Student: Which surface does this minibinder cover on its target, the MYB-like transcription factor ETC1 from Pentapetalae?

The target sequence: MADSDHSSSDGLSVDSRDTSQDSKLDFSEDEETLITRMYNLVGERWTLIAGRIPGRTAEEIEKYWTSRYSTSQ

The starting binder: SKRIERAIARNQRQLRDLEEREQNAEASNLAFFASFLSPAELRRNAGEIMSFIKNEAIFFKRKKKMLRKRIARLKRMLARARAAAHQ

Predicted complex (target, then binder):
């Protein structure tokens, strides 16, 4: 349960997309497009997909996809 | 300022890694897809493959731009930090 009742963005919105200080589960629209296109081509071959998605591991991509797809359960 | 210097080095390494990945992807596009798609699958999916290659090129371009801007910002921060320490 994500409860952001009053979490003021502390003005420290250091959006360091190149750092892994924060969660890497936030995929950009560009990344989501690349993952989807690769999945349509190769299926659940996460290591192959990760080879073409810079900065993401197979585990991160599998987790992203499973989380998105598991809403059908 | 050592913290800022380390951040610059880290982002410069990320930029080099990204450029290497871009070069590898460009050099191996057909071979990559052909390694697990049959000739028939390549034909059926030609449009999707082309769209992926195009989207990936755009992604590389955007990420390189972001990294270069961040490095420039960090270098300005370092210069200000050095000037403040000198005063």
């Amino acid at each position: 349960m994500a409860d952001s009742d009053h979490s003021s963005s502390d003005g420290l919105s250091v959006d360091s997309r190149d750092t892994s200080q924060d969660s890497k589960l936030d995929f950009s629209e560009d990344e989501e497009t690349l993952i989807t296109r690769m999945y349509n081509l190769v299926g659940e071959r996460w290591t192959l997909i990760a080879g073409r998605i810079p900065g993401r591991t197979a585990e991160e991509i599998e987790k992203y996809w499973t989380s998105r797809y598991s809403t059908s359960q | 300022s050592k913290r800022i210097e380390r951040a610059i080095a880290r982002n410069q390494r990320q930029l080099r890694d990204l450029e290497e990945r871009e070069q590898n992807a460009e050099a191996s596009n057909l071979a990559f897809f052909a390694s697990f798609l049959s000739p028939a699958e390549l034909r059926r999916n030609a449009g999707e493959i082309m769209s992926f290659i195009k989207n990936e090129a755009i992604f590389f371009k955007r990420k390189k731009k972001m990294l270069r801007k961040r490095i420039a910002r960090l270098k300005r921060m370092l210069a200000r930090a050095r000037a403040a320490a000198h005063q």

Tutor: It covers a hydrophobic patch formed by target L34, M38, L41 and P54, bordered by the charged D30, E31, R37 and R52. Binder helices 2 and 3 supply most contacts. Every structure here, and every gain, loss or tie, is computed rather than measured.

Student: Binder Q14, in helix 1, has no stable target contact. Is predicted binding gained or reduced with Q14N?

Tutor: Neither; it's about the same. The shorter asparagine also finds no partner.

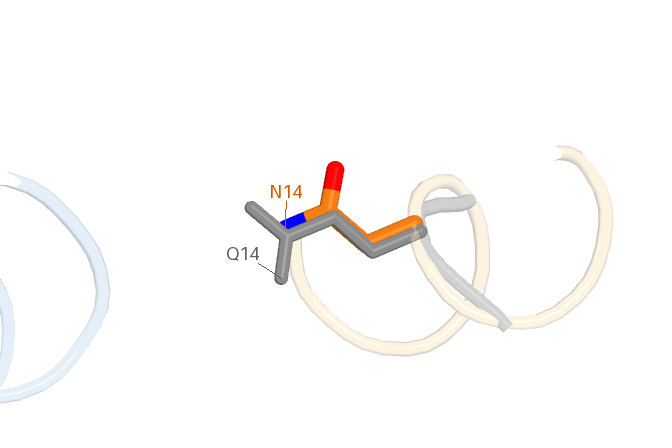
Q14N, with no target residue near enough to draw; close-ups show old side chains in gray, new ones in orange and target residues in blue. Dashes in these pictures mark polar contacts in a single prediction; some don't hold up in repeat predictions, and the text doesn't count them.

Student: Binder R3, in helix 1, also lacks a lasting contact. Is modelled binding enhanced by the R3A variant?

Tutor: No, essentially unaltered. The binder shifts, but alanine doesn't engage the target either.

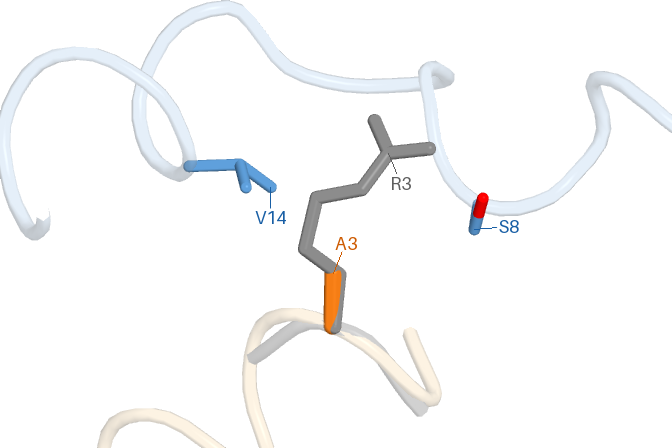
R3A, with target S8 and V14.

Student: Back at the unengaged binder Q14, does Q14R reduce predicted affinity?

Tutor: No, it leaves it much as is. Arginine only grazes target D18, Q21 and D22, while binder L74 meets target V14. We keep the starting design.

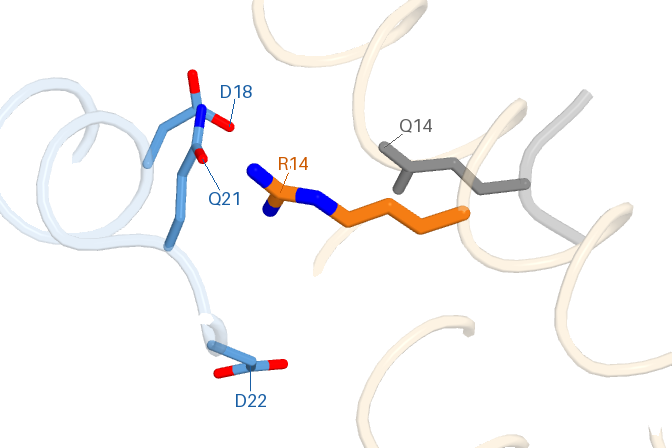
Q14R, with target D18, Q21 and D22.

Student: Binder E56, in helix 3, forms a salt bridge with target R52. Does E56L weaken or strengthen the modelled association?

Tutor: Strengthens it, giving the best design so far. Leucine rests against target L34 and P54, the binder shifts, and its S28 gains a hydrogen bond to target R52. Covering that hydrophobic surface is probably worth more than the salt bridge.

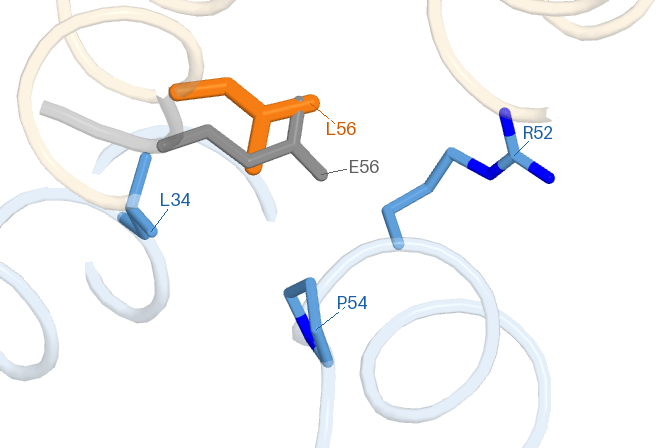
E56L, with target L34, R52 and P54.

Student: Binder A25, in helix 2, grazes target R52. In helix 3, F52 contacts target L34, R37, M38 and R52, and F59 contacts target D30, E31, L34 and P54. Is predicted binding gained or reduced with A25W+F52W+F59Q?

Tutor: Greatly reduced. The binder can't be placed reliably, so the new contacts are unknown. Crowding by tryptophan or loss of the F59 ring could be responsible, but the replacements can't be separated.

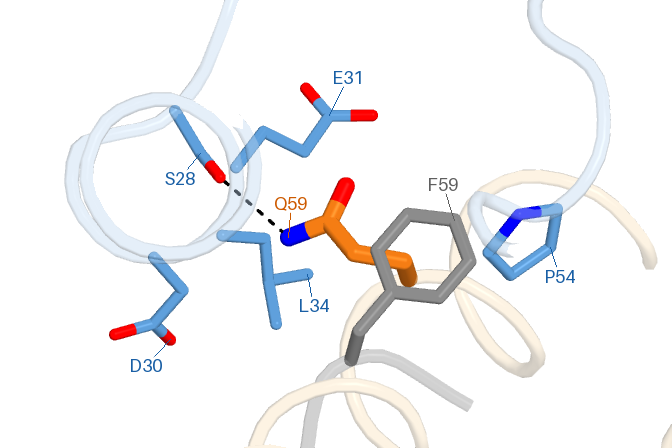
F59Q, with target D30, E31, L34 and P54.

Student: Binder S51, in helix 3, lies against target R37. Is computed binding enhanced by S51M?

Tutor: Yes, enhanced, so the best design so far now carries E56L+S51M. The pose changes, and methionine still contacts target R37. Its longer side chain may cover the arginine's nonpolar stem better, and it generally suits a helix better than serine.

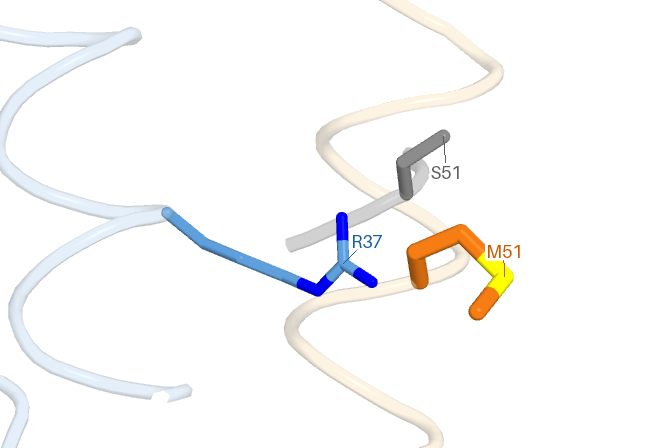
S51M, with target R37.

Student: Binder L56 touches target L34 and P54. Does L56F reduce predicted affinity?

Tutor: Yes, sharply. Phenylalanine contacts target R52 instead, and binder R21 loses target P54, although binder M77 reaches target V14. The ring probably doesn't fit where leucine does, so being hydrophobic isn't enough.

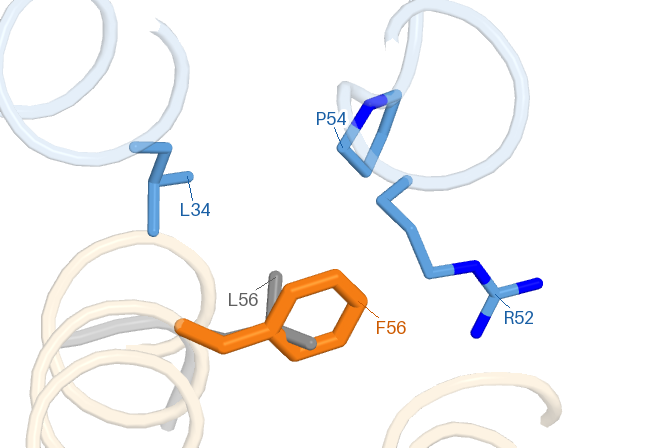
L56F, with target L34, R52 and P54.

Student: Binder S28 and N29, in helix 2, hydrogen-bond to target R52, and R62, in helix 3, forms a salt bridge with target D30. Does S28D+N29P+R62H weaken or strengthen the modelled association?

Tutor: Weakens it greatly. Both hydrogen bonds to target R52 vanish, and histidine hydrogen-bonds to target D30 without a salt bridge. Proline may also distort helix 2, though no single replacement can be blamed.

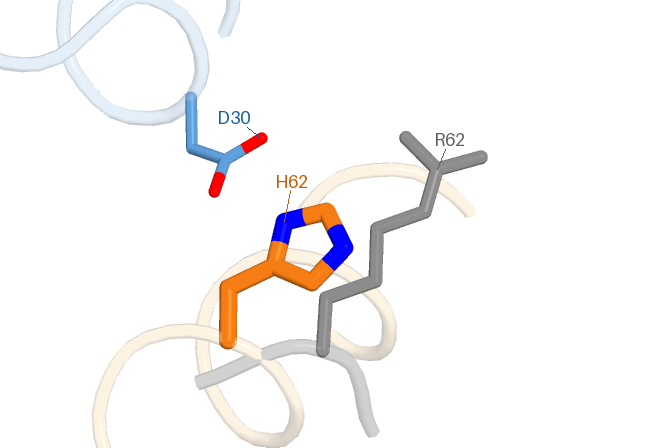
R62H, with target D30.

Student: Binder E48, in helix 3, lies against target R37 and L41, with a salt bridge to R37 and a hydrogen bond to target N40. Is predicted binding gained or reduced with E48L?

Tutor: Reduced. The binder moves, and leucine keeps only target L41. The lost polar contacts are the likely cost.

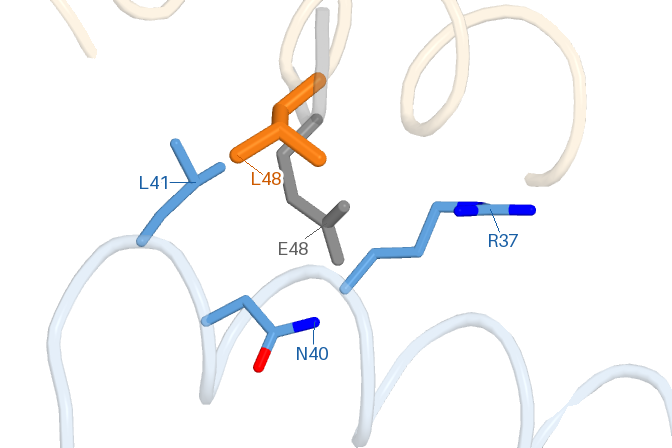
E48L, with target R37, N40 and L41.

Student: Binder R21, in helix 1, touches target P54 and hydrogen-bonds to the backbone of target G51. Is modelled binding enhanced by R21H?

Tutor: No, diminished. Histidine keeps target P54 but loses the hydrogen bond, presumably because it lacks arginine's reach.

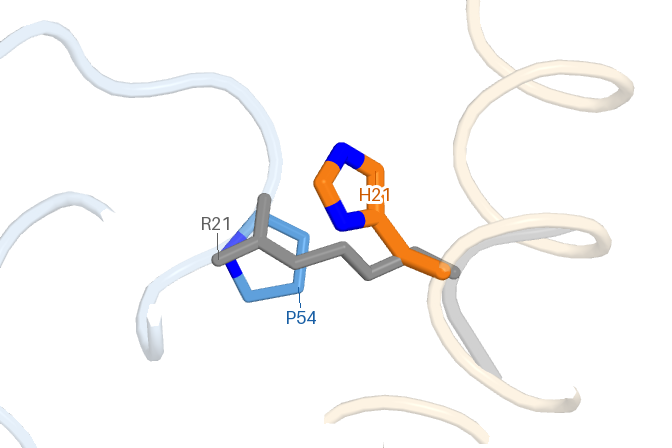
R21H, with target P54.

Student: Binder N55, in helix 3, touches target T33 and hydrogen-bonds to target R37. Does N55W reduce predicted affinity?

Tutor: Yes, it reduces it. Tryptophan touches both residues without the hydrogen bond, and binder F52 loses contact with target R37. The bulky ring may disturb the packing around that arginine.

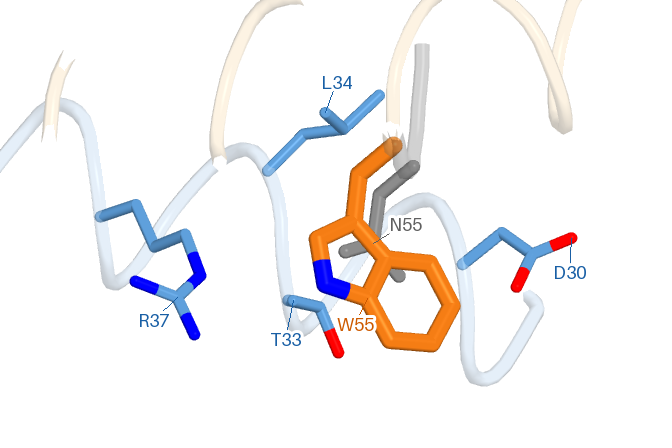
N55W, with target D30, T33, L34 and R37.

Student: Binder R10, in helix 1, has no stable partner, R21 holds target G51 and P54, and M51 meets target R37. Does R10P+R21F+M51D weaken or strengthen the computed association?

Tutor: Weakens it. In a shifted pose, phenylalanine contacts target R52, I53 and P54 but loses the backbone hydrogen bond. Aspartate forms a salt bridge with target R37, and proline stays unengaged. The lost bond, the missing methionine or a proline-strained helix could each contribute.

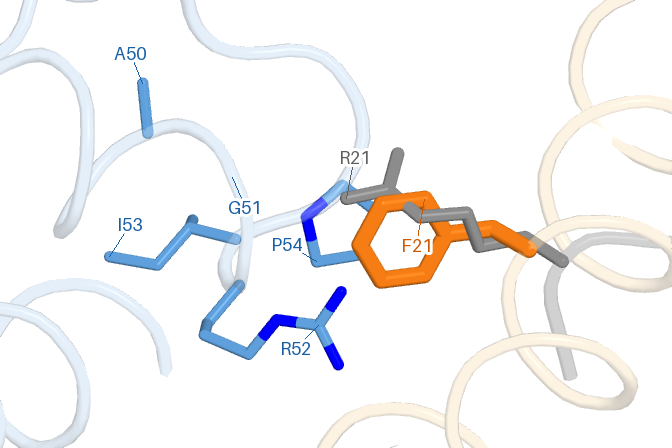
R21F, with target G51, R52, I53 and P54.

Student: Binder S28 and N55 hydrogen-bond to target R52 and R37 respectively, and binder F60, in helix 3, rests on target P54. Is predicted binding gained or reduced with S28K+N55D+F60I?

Tutor: Neither; it's about the same. Aspartate forms a salt bridge with target R37, but lysine and isoleucine only skim target R52 and P54. The binder shifts, and its L56 loses target P54. Gains and losses may cancel.

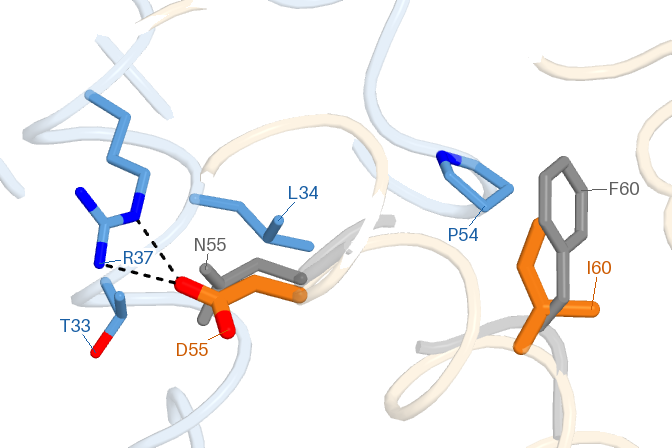
N55D+F60I, with target T33, L34, R37 and P54.

Student: Binder F59 spans target D30, E31, L34 and P54. Is modelled binding enhanced by F59E?

Tutor: No, greatly diminished. Glutamate retains several contacts but puts negative charge beside target D30 and E31, and binder N55 loses target T33. Repulsion and loss of the ring probably outweigh new contacts from binder K63 to target E31 and P54.

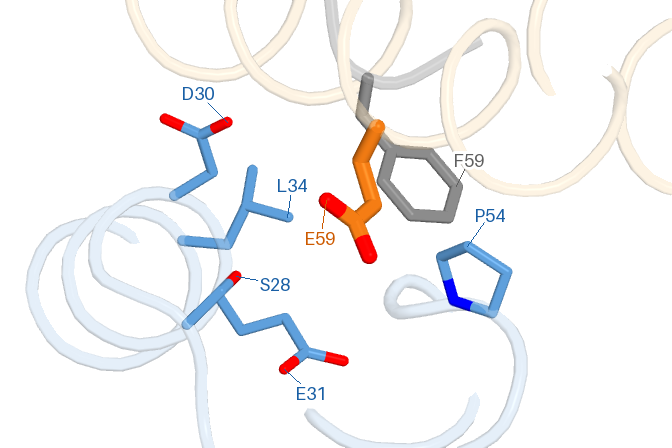
F59E, with target D30, E31, L34 and P54.

Student: Binder E48 engages target R37, N40 and L41, M51 touches target R37, and L74, also in helix 3, touches target L12. Does E48Y+M51K+L74V reduce predicted affinity?

Tutor: No, it leaves it roughly as is. Tyrosine lies along target R37 and hydrogen-bonds to its backbone, lysine brings a like charge near it, and valine has no stable partner. Binder F36 gains target L41, while binder R21, I49 and N55 lose interactions. These contacts don't readily explain the tie.

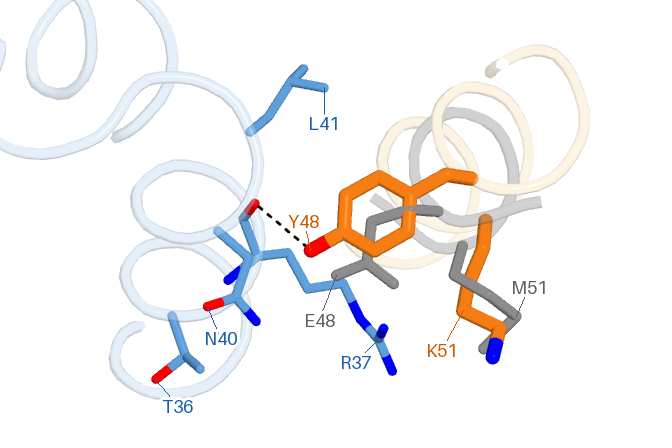
E48Y+M51K, with target T36, R37, N40 and L41.

Student: The best design so far still has E48 against target R37, N40 and L41. Does E48I weaken or strengthen the modelled association?

Tutor: Weakens it. Like leucine, isoleucine keeps only target L41, and binder R21 also loses target P54. Position 48 seems to need a side chain that engages target R37, as glutamate and tyrosine do.

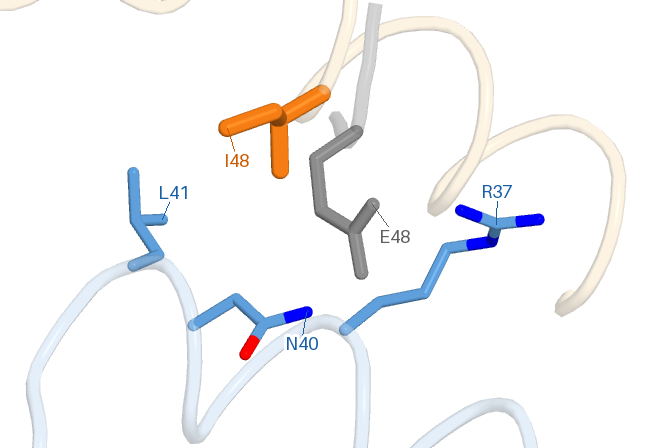
E48I, with target R37, N40 and L41.

Student: Binder N55 still meets target T33 and R37. Is predicted binding gained or reduced with N55H?

Tutor: Neither; it's essentially unchanged. In a shifted pose, histidine hydrogen-bonds to target D30 and touches target T33 and L34, while binder R73 pairs with target D15. These may compensate for the lost bond to target R37.

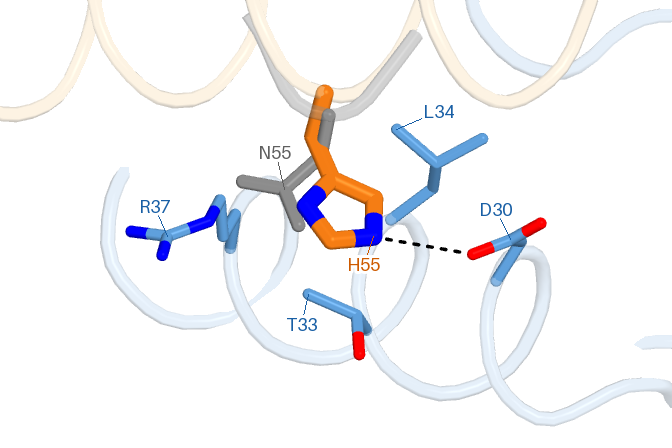
N55H, with target D30, T33, L34 and R37.

Student: Binder F36, in helix 2, contacts target V42, R45 and L48, while S28 bonds to target R52 and N55 meets target T33 and R37. Is computed binding enhanced by S28K+F36V+N55D?

Tutor: Yes, enhanced, and these replacements are kept. Aspartate stays against target T33 and forms a salt bridge with target R37, while lysine and valine only brush their predecessors' partners. The salt bridge may help, but no variant isolates it. The tie with S28K+N55D+F60I suggests that the binder can spare the ring at 36 more easily than the one at 60.

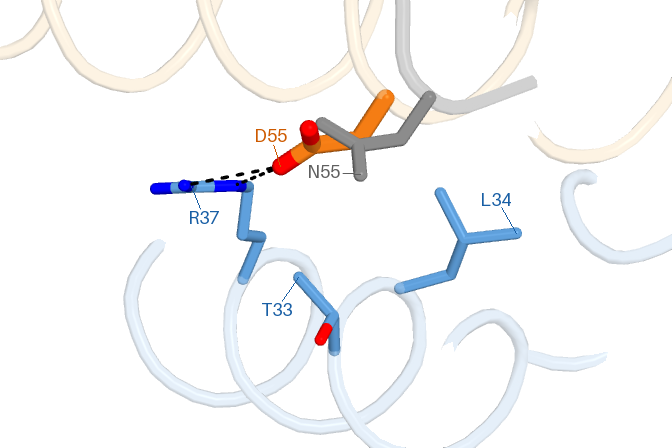
N55D, with target T33, L34 and R37.

Student: Which design is best overall?

Tutor: The one carrying S28K+F36V+S51M+N55D+E56L. It is predicted to bind far better than the start, with a confidently modelled interface.

Its sequence: SKRIERAIARNQRQLRDLEEREQNAEAKNLAFFASVLSPAELRRNAGEIMMFIKDLAIFFKRKKKMLRKRIARLKRMLARARAAAHQ

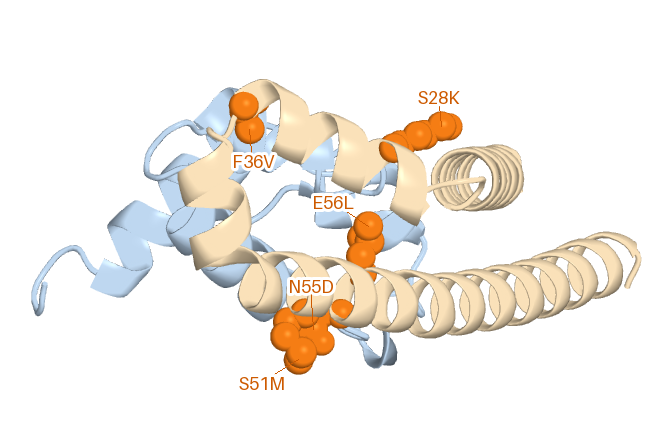
The whole final complex, with the target pale blue, the binder pale orange and side chains that differ from the start as orange spheres.

Student: What does this target want from a binder?

Tutor: The predictions favor a closely fitted hydrophobic center, with binder L56 and F59 over target L34 and P54, and binder F60 alongside. Binder F32, F33, I49 and F52 cover the patch around target M38 and L41, though none is varied alone.

At the rim, they favor surrounding target R37 with methionine at binder 51, glutamate at 48 and, less certainly, aspartate at 55. Binder R21 reaches the backbone of target G51, and binder N29 and R62 pair with target R52 and D30, though those two are only replaced together. The replacements at binder 3 and 14 matter little.

The predictions disfavor phenylalanine at binder 56, glutamate at 59, tryptophan at 55, histidine at 21, and leucine or isoleucine at 48. Prolines within the helices are probably also best avoided, although they appear only alongside other replacements.